# Tuning a minibinder against a putative pterin-4-alpha-carbinolamine dehydratase

The starting design is an 87-residue minibinder that pairs its third strand with a strand of the target, a putative pterin-4-alpha-carbinolamine dehydratase from Actinomycetota. Its second helix lies against a target helix.

Target: MARLTDDEVATRLEGSEWRQEGEAIERDLRFPDFALAIAFVDRVAEVAEAANHHPDILVHGWNKVRLTLSTHSEGGLTEADFALARRLDELAA

Starting design: MKLEDLYDAARGIGAKWSDEDYITFEAEYESENGDYSYIRIEAPKSVPKEVFINAFRRLYRIFSKSKDEEMRKMAEKLKELIEELAS

The two are predicted to dock like this:
Amino acid sequence: MARLTDDEVATRLEGSEWRQEGEAIERDLRFPDFALAIAFVDRVAEVAEAANHHPDILVHGWNKVRLTLSTHSEGGLTEADFALARRLDELAA
Amino acid sequence: MKLEDLYDAARGIGAKWSDEDYITFEAEYESENGDYSYIRIEAPKSVPKEVFINAFRRLYRIFSKSKDEEMRKMAEKLKELIEELAS
């Protein structure tokens, strides 16, 4: 899958919960407690495995999750990153 | 079992201590197509071990059925950690 141009990335980020950080996009989420944060992580893992594309997952501050998406083999962002981001937004809704 | 005991059990999958209030679990892997990802969980020491065990069991079930061999290897390391935590 081909790496997106800067303009293509900017278009996909319009109105998005995700923000660009270098060659990746990130989303920060907060939960009522650690148990719910980790339950969300389990669901993220399920979606990522089904998509065969995996975010970095950071659980920190007892109740916060940061998701990071990039296509490392392409050195940046691809449509797979944004397709997975949309699926993960549905989990967070 | 105390969360400090988890550190010794997790050593083979990249577990690390973070600070006095947290125990950090970290696992990193590279897929066959060269993509790289990680999971890092900074757990408060006050969290009951059962919360960890339940989360790791769910991750094991997901990753053990992966089409990606490296994810299946990760799952086997998670299985070892789960068995140690549950003992």

Binder Y38, R40 and E42 form backbone hydrogen bonds with target I57 and V59. At one end of this pairing, nonpolar binder residues gather around target F34; at the other, binder D35 and Y36 meet target S73 and H72.

All structures and binding changes here are computational predictions, not experimental observations. Each round modifies the working design, meaning the best one so far.

## Round 1: S37N, E84K

Binder S37, on strand 3, rests against target H54, while E84 on helix 3 has no stable target contact. Predicted binding is weaker, so both substitutions are dropped. N37 still meets target H54, but binder D35 loses a hydrogen bond and Y36 leaves target H72, suggesting that asparagine disturbs its neighbours.

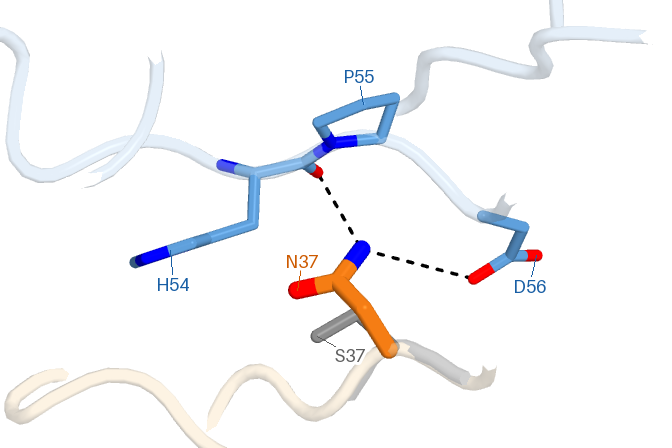
S37N beside target H54, P55 and D56, with the old side chain gray, the new one orange and target residues blue. Here and below, any dashes link polar atoms that lie close in one sampled model; only those that persist from model to model count as bonds in the text.

## Round 2: I39K, E42F, A43V, L59A

On strand 3, I39, E42 and A43 touch target I57, H60 and F34 respectively; L59 on helix 2 grazes target D42 and A45. Predicted binding is far weaker, with no reliable placement, and the variant is discarded. A charge at nonpolar position 39 is one plausible cause.

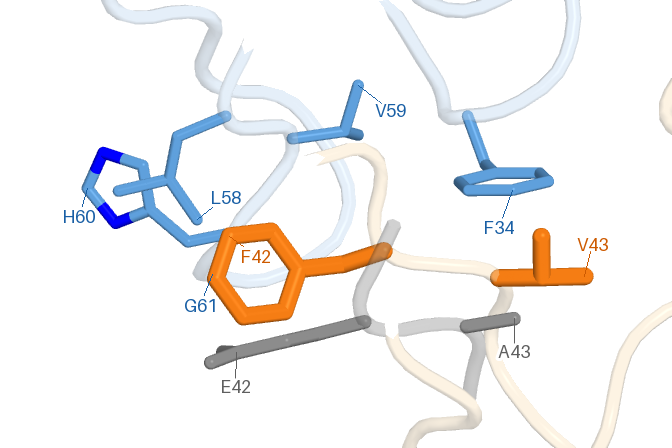
E42F and A43V overlaid on the earlier pose, near target F34, V59 and H60.

## Round 3: S37M, R40E, V47I, V51D

S37 touches target H54, R40 lies against target L58, loop residue V47 meets target F34, and V51 on helix 2 contacts target F34 and A35. The set is rejected for weaker predicted binding. The first three positions keep their partners, but D51 disengages, probably because a carboxylate suits that nonpolar patch poorly.

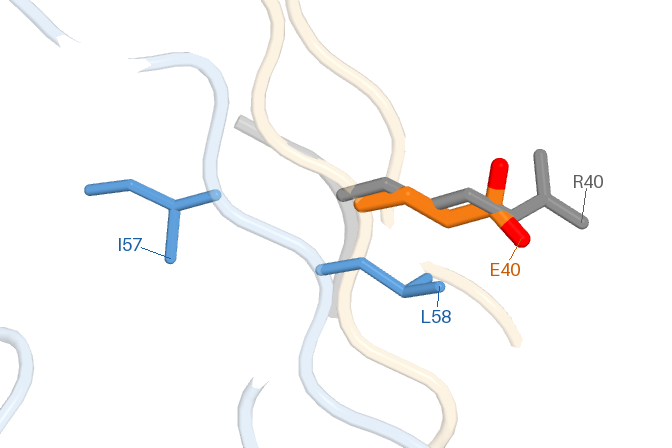
R40E beside target I57 and L58.

## Round 4: K16Y, T24A, D35E

K16 and T24, on strands 1 and 2, lack steady target contacts, whereas D35 hydrogen-bonds to target S73. Predicted binding is stronger, and this becomes the working design. E35 trades those bonds for packing against target H72. Its longer reach may help, though the other two substitutions could act through the fold.

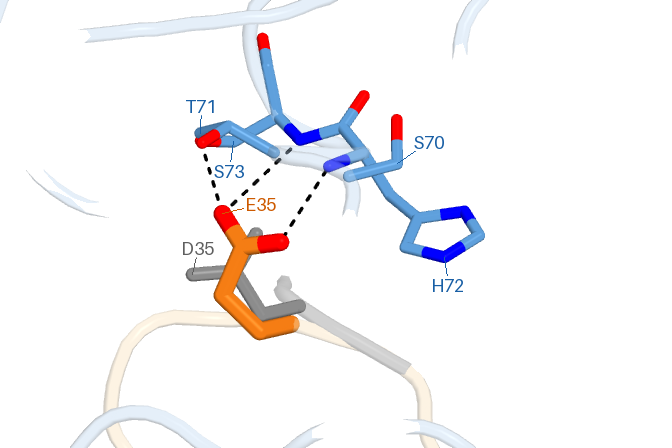
D35E near target H72 and S73.

## Round 5: R40F, A43L, R58N

R40 and A43 touch target L58 and F34, and R58 on helix 2 forms a salt bridge with target D42. The result is much weaker predicted binding and no dependable pose, so nothing is kept. Crowding at position 43 or loss of the charge pair could contribute.

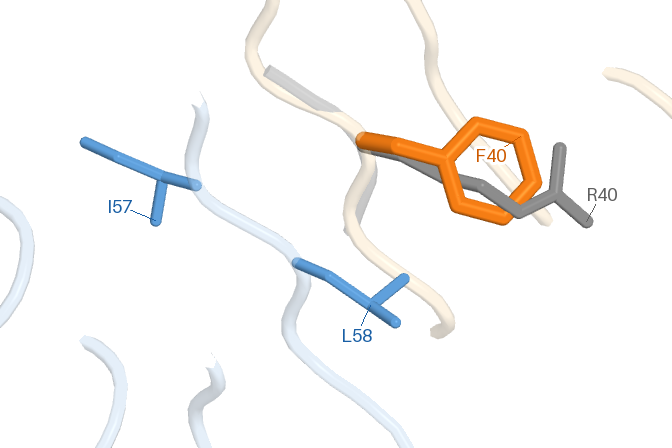
R40F beside target I57 and L58.

## Round 6: L3R, D8S, E35D

L3 and D8 on helix 1 have no lasting target contact; E35 leans on target H72. Predicted binding is essentially unchanged, and the working design stays. D35 hydrogen-bonds to target H72 and S73, suggesting that either acid can serve here.

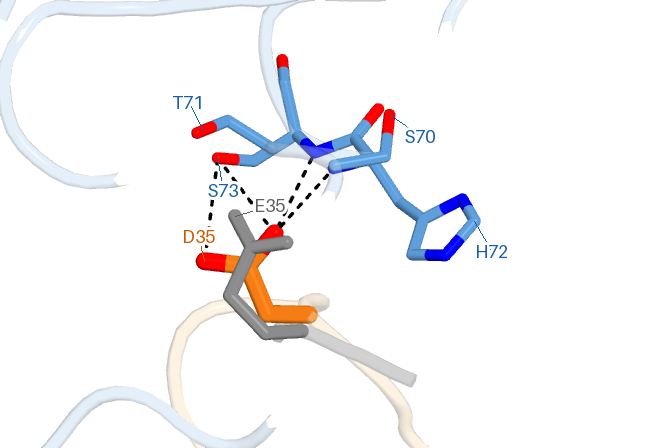
E35D near target H72 and S73.

## Round 7: S37W, L59V, M71K

S37 now only brushes target H54 and D56, L59 contacts target V41, and M71 on helix 3 grazes target E49. Predicted binding becomes far weaker, and the substitutions are dropped. No convincing complex emerges; tryptophan may be too bulky, or valine may undermine helix 2.

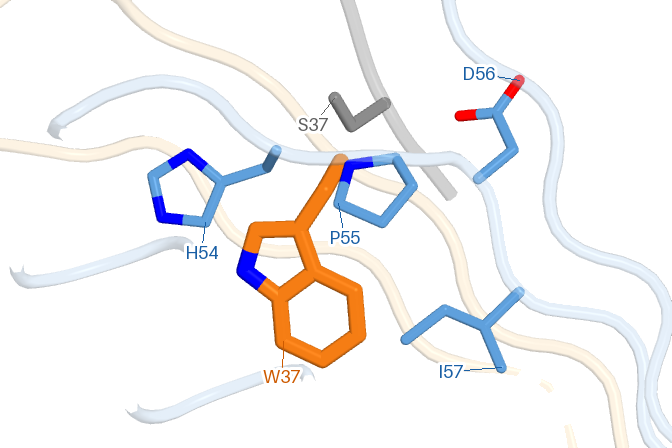
S37W near target H54, D56 and I57.

## Round 8: A27F, V47T, R61N

None of A27 (strand 2), V47 (loop) or R61 (helix 2) consistently touches the target in the working design. With stronger predicted binding, all three substitutions carry forward. T47 meets target F34, while binder Y22, S37 and V51 pick up target W62, H54 and A35 respectively. Such scattered gains suggest better overall seating.

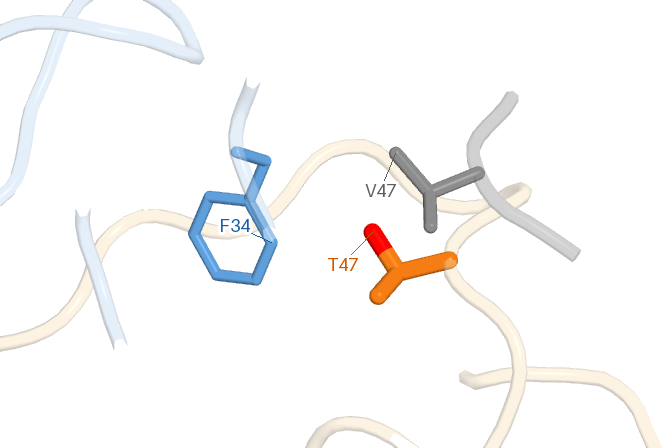
V47T beside target F34.

## Round 9: Y36E, I39L, F63L

Y36 lies against target H72, I39 against target I57, and F63 on helix 2 against target A45. Predicted binding comes out weaker, so none is retained. E36 keeps only a backbone hydrogen bond to target H72, L39 holds its contact, and L63 shifts to target E49. Removing two aromatic rings probably costs packing surface.

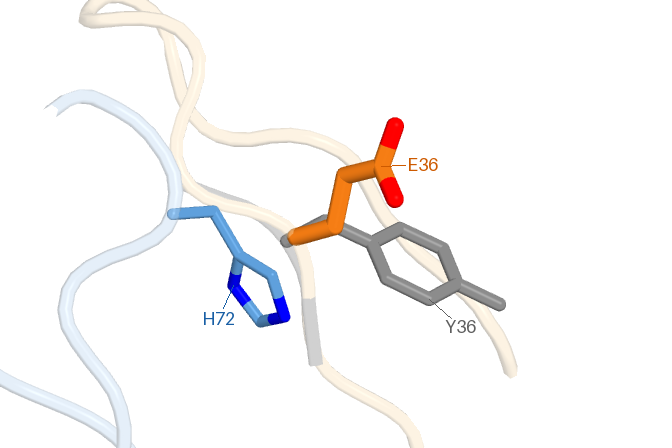
Y36E beside target H72.

## Round 10: R40Y, N54K

R40 pairs with the target strand and touches target L58; N54 on helix 2 has no regular partner. The pair gives stronger predicted binding and joins the working design. Y40 makes the same contacts, K54 makes none, and binder R58 loses its salt bridge, so the contacts do not explain the gain.

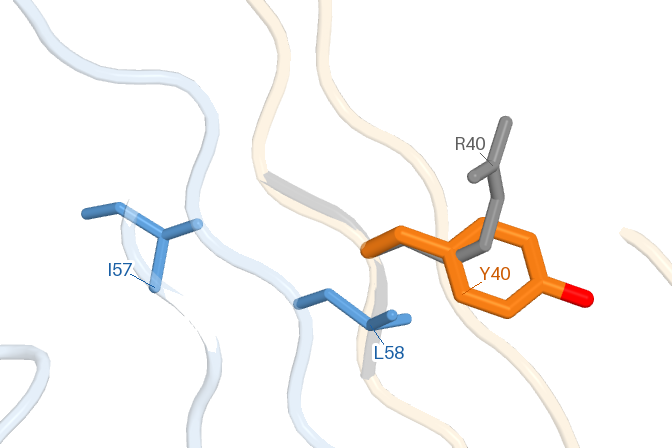
R40Y beside target I57 and L58.

## Round 11: P44I, L59K

P44, at the end of strand 3, nestles against target F34 and W62, while L59 skims target D42 and A45. Predicted binding is much weaker, no pose is trustworthy, and both are discarded. Proline's compact ring may suit the aromatic pair, or lysine may disrupt packing around helix 2.

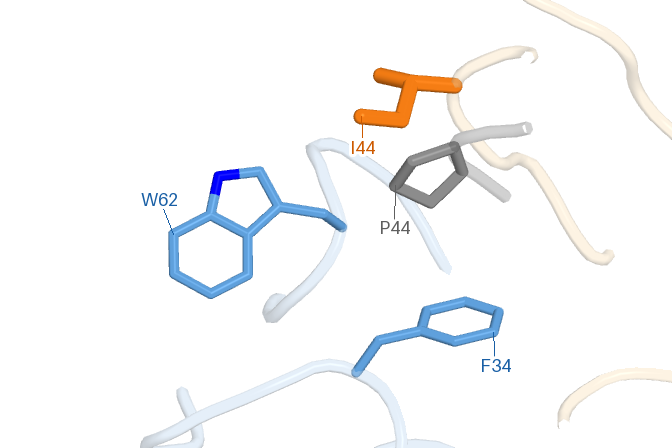
P44I near target F34 and W62.

## Round 12: E35D, Y40R, K54D

E35 now contacts target T71 and hydrogen-bonds to target H72 and S73. Y40 touches target L58, and K54 has no steady partner. Weaker predicted binding leaves the working design as it is. D35 keeps the hydrogen bonds and binder R58 regains its salt bridge, but P44 leaves target F34 and V51 leaves target A35. Those nonpolar losses may outweigh the charge pair.

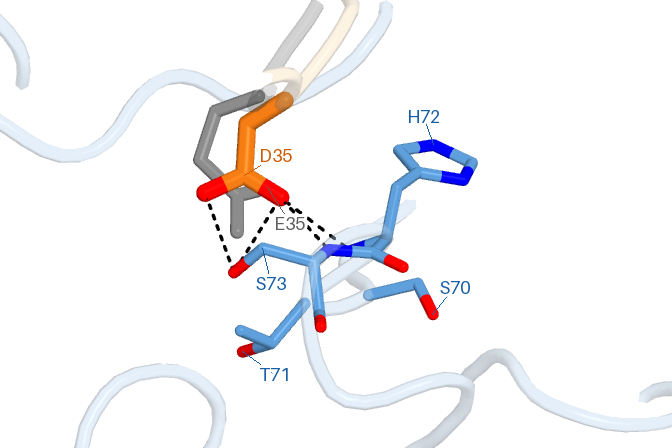
E35D near target T71, H72 and S73.

## Round 13: E35V, L59H, F63V

E35 bonds to target H72 and S73, while L59 lightly touches target A45 and F63 rests on it. This variant has far weaker predicted binding, cannot be placed reliably, and is dropped. Valine has no side-chain hydrogen bonds to offer at 35, and the other substitutions may loosen helix 2.

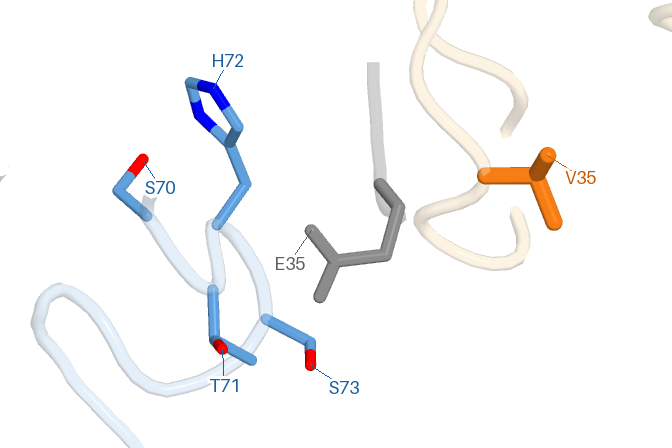
E35V near target T71, H72 and S73.

## Round 14: E35L, Y36P, L59K

E35 and Y36 both engage target H72, and L59 sits at the fringe of the target helix. Predicted binding is far weaker, without a credible pose, so nothing carries forward. Proline lacks a backbone NH and may distort the strand, although L59K, shared with round 11, is also suspect.

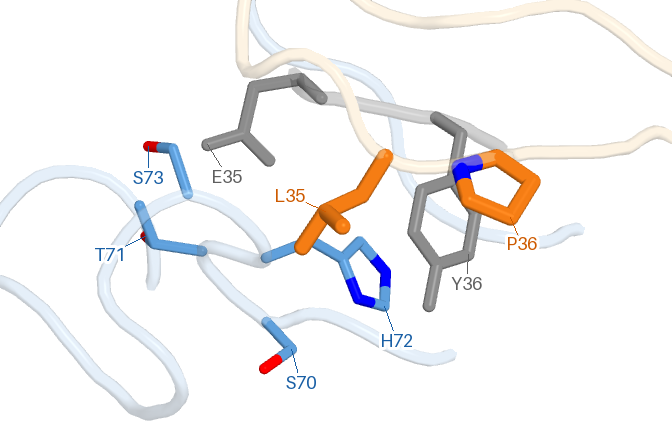
E35L and Y36P overlaid on the earlier pose, near target H72 and S73.

## Round 15: Y36E, V51R

Y36 contacts and hydrogen-bonds to target H72; V51 covers target F34 and A35. Much weaker predicted binding rules the pair out. E36 only grazes target D56 and H72, R51 finds no stable partner, and binder P44 loses target F34. Charged side chains seem poor replacements for this packing.

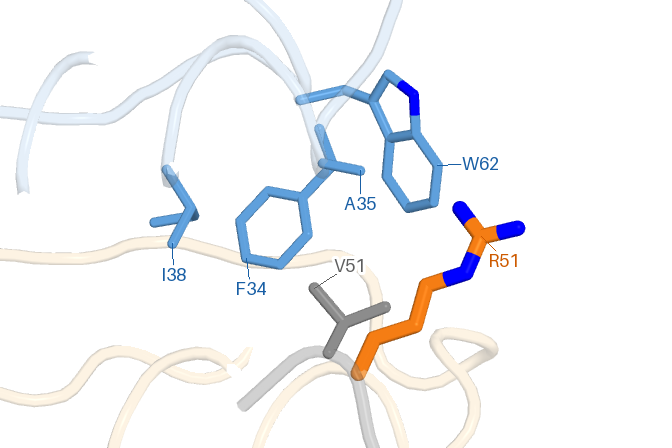
V51R near target F34, A35, I38 and W62.

## Round 16: Y29W, Y40R, F52M, A86E

Y29 on strand 2 touches target H54, Y40 meets target L58, and F52 on helix 2 contacts target F34. A86 on helix 3 has no steady partner. Predicted binding is stronger, and all four are adopted. W29 and M52 keep their partners, while R40 retains the backbone pairing without the side-chain packing. A broader ring at 29 or a flexible methionine at 52 may fit better, but neither is tested alone.

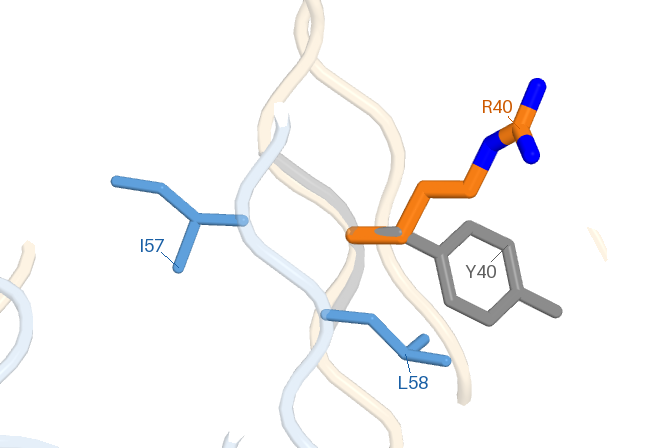
Y40R beside target I57 and L58.

## Round 17: E35D, S37A, A43K

E35 engages target T71 through S73, S37 touches target H54, and A43 meets target F34. The trio makes predicted binding far weaker and is set aside. All three positions stay in contact, but binder A55 loses target I38 and M71 loses target H54. Accommodating lysine may shift the binder.

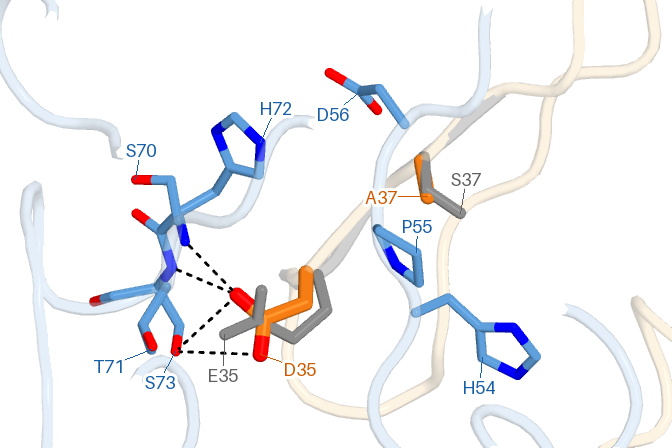
E35D and S37A near target H54, H72 and S73.

## Round 18: Y22L, S37L

Y22 on strand 2 rests on target W62, and S37 on target H54. Predicted binding turns much weaker, so neither substitution stays. L37 keeps its contact, but L22 disengages and binder Y36 loses a hydrogen bond to target H72. Lost aromatic packing and crowding at 37 are both plausible causes.

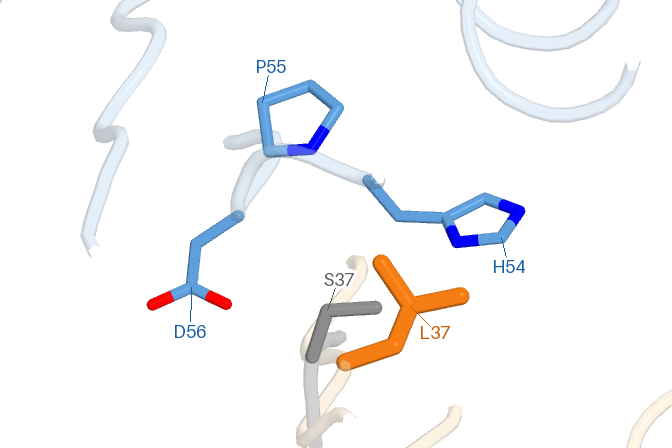
S37L near target H54, P55 and D56.

## Round 19: I13L, Y22H, W29E

Loop residue I13 has no stable target contact, while Y22 and W29 lie against target W62 and H54. The variant is rejected, with far weaker predicted binding. H22 loses its partner, and E29 sits near target E49, probably exchanging ring packing for charge repulsion.

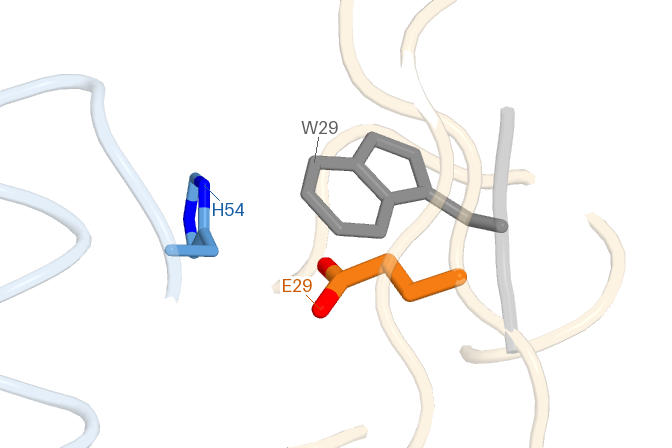
W29E beside target H54.

## What this target wants from a binder

The best design comes from round 16, with far stronger predicted binding than the start and a confidently modelled interface. It carries K16Y, T24A, A27F, Y29W, D35E, V47T, F52M, N54K, R61N and A86E.

Final design: MKLEDLYDAARGIGAYWSDEDYIAFEFEWESENGEYSYIRIEAPKSTPKEVMIKAFRRLYNIFSKSKDEEMRKMAEKLKELIEELES

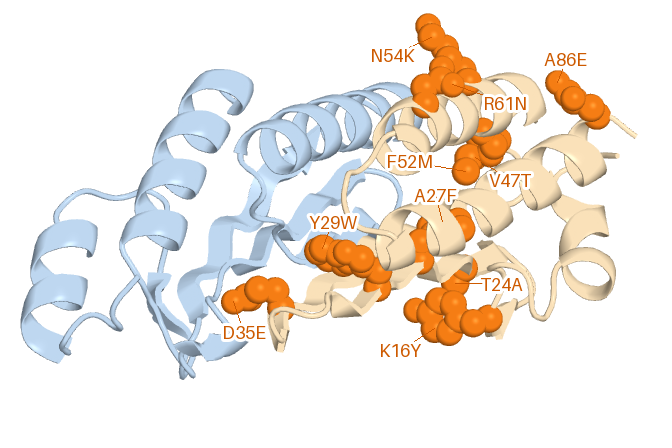
The final complex, with the target pale blue, the binder pale orange and side chains that differ from the start as orange spheres.

The predictions favor a strand whose backbone at positions 38, 40 and 42 pairs with target I57 and V59, with arginine or tyrosine acceptable at 40. Around target F34, A35 and W62, they favor uncharged packing from binder Y22, I41, A43, P44, T47, V51 and M52. Near target H54, H72 and S73, they favor an aromatic at binder position 29, an acid at 35, tyrosine at 36 and serine at 37. Binder A55, I62 and F63 supply nonpolar contacts along the target helix, where the salt bridge to target D42 appears dispensable.

Substitutions always come in groups here, so individual preferences remain inferences. Still, the predictions argue against enlarging binder A43, replacing S37, or putting charges at 29, 36, 39 or 51. They also favor keeping binder L59: it makes little target contact, yet every variant replacing it lacks a reliable pose, which suggests that it supports the binder's own fold.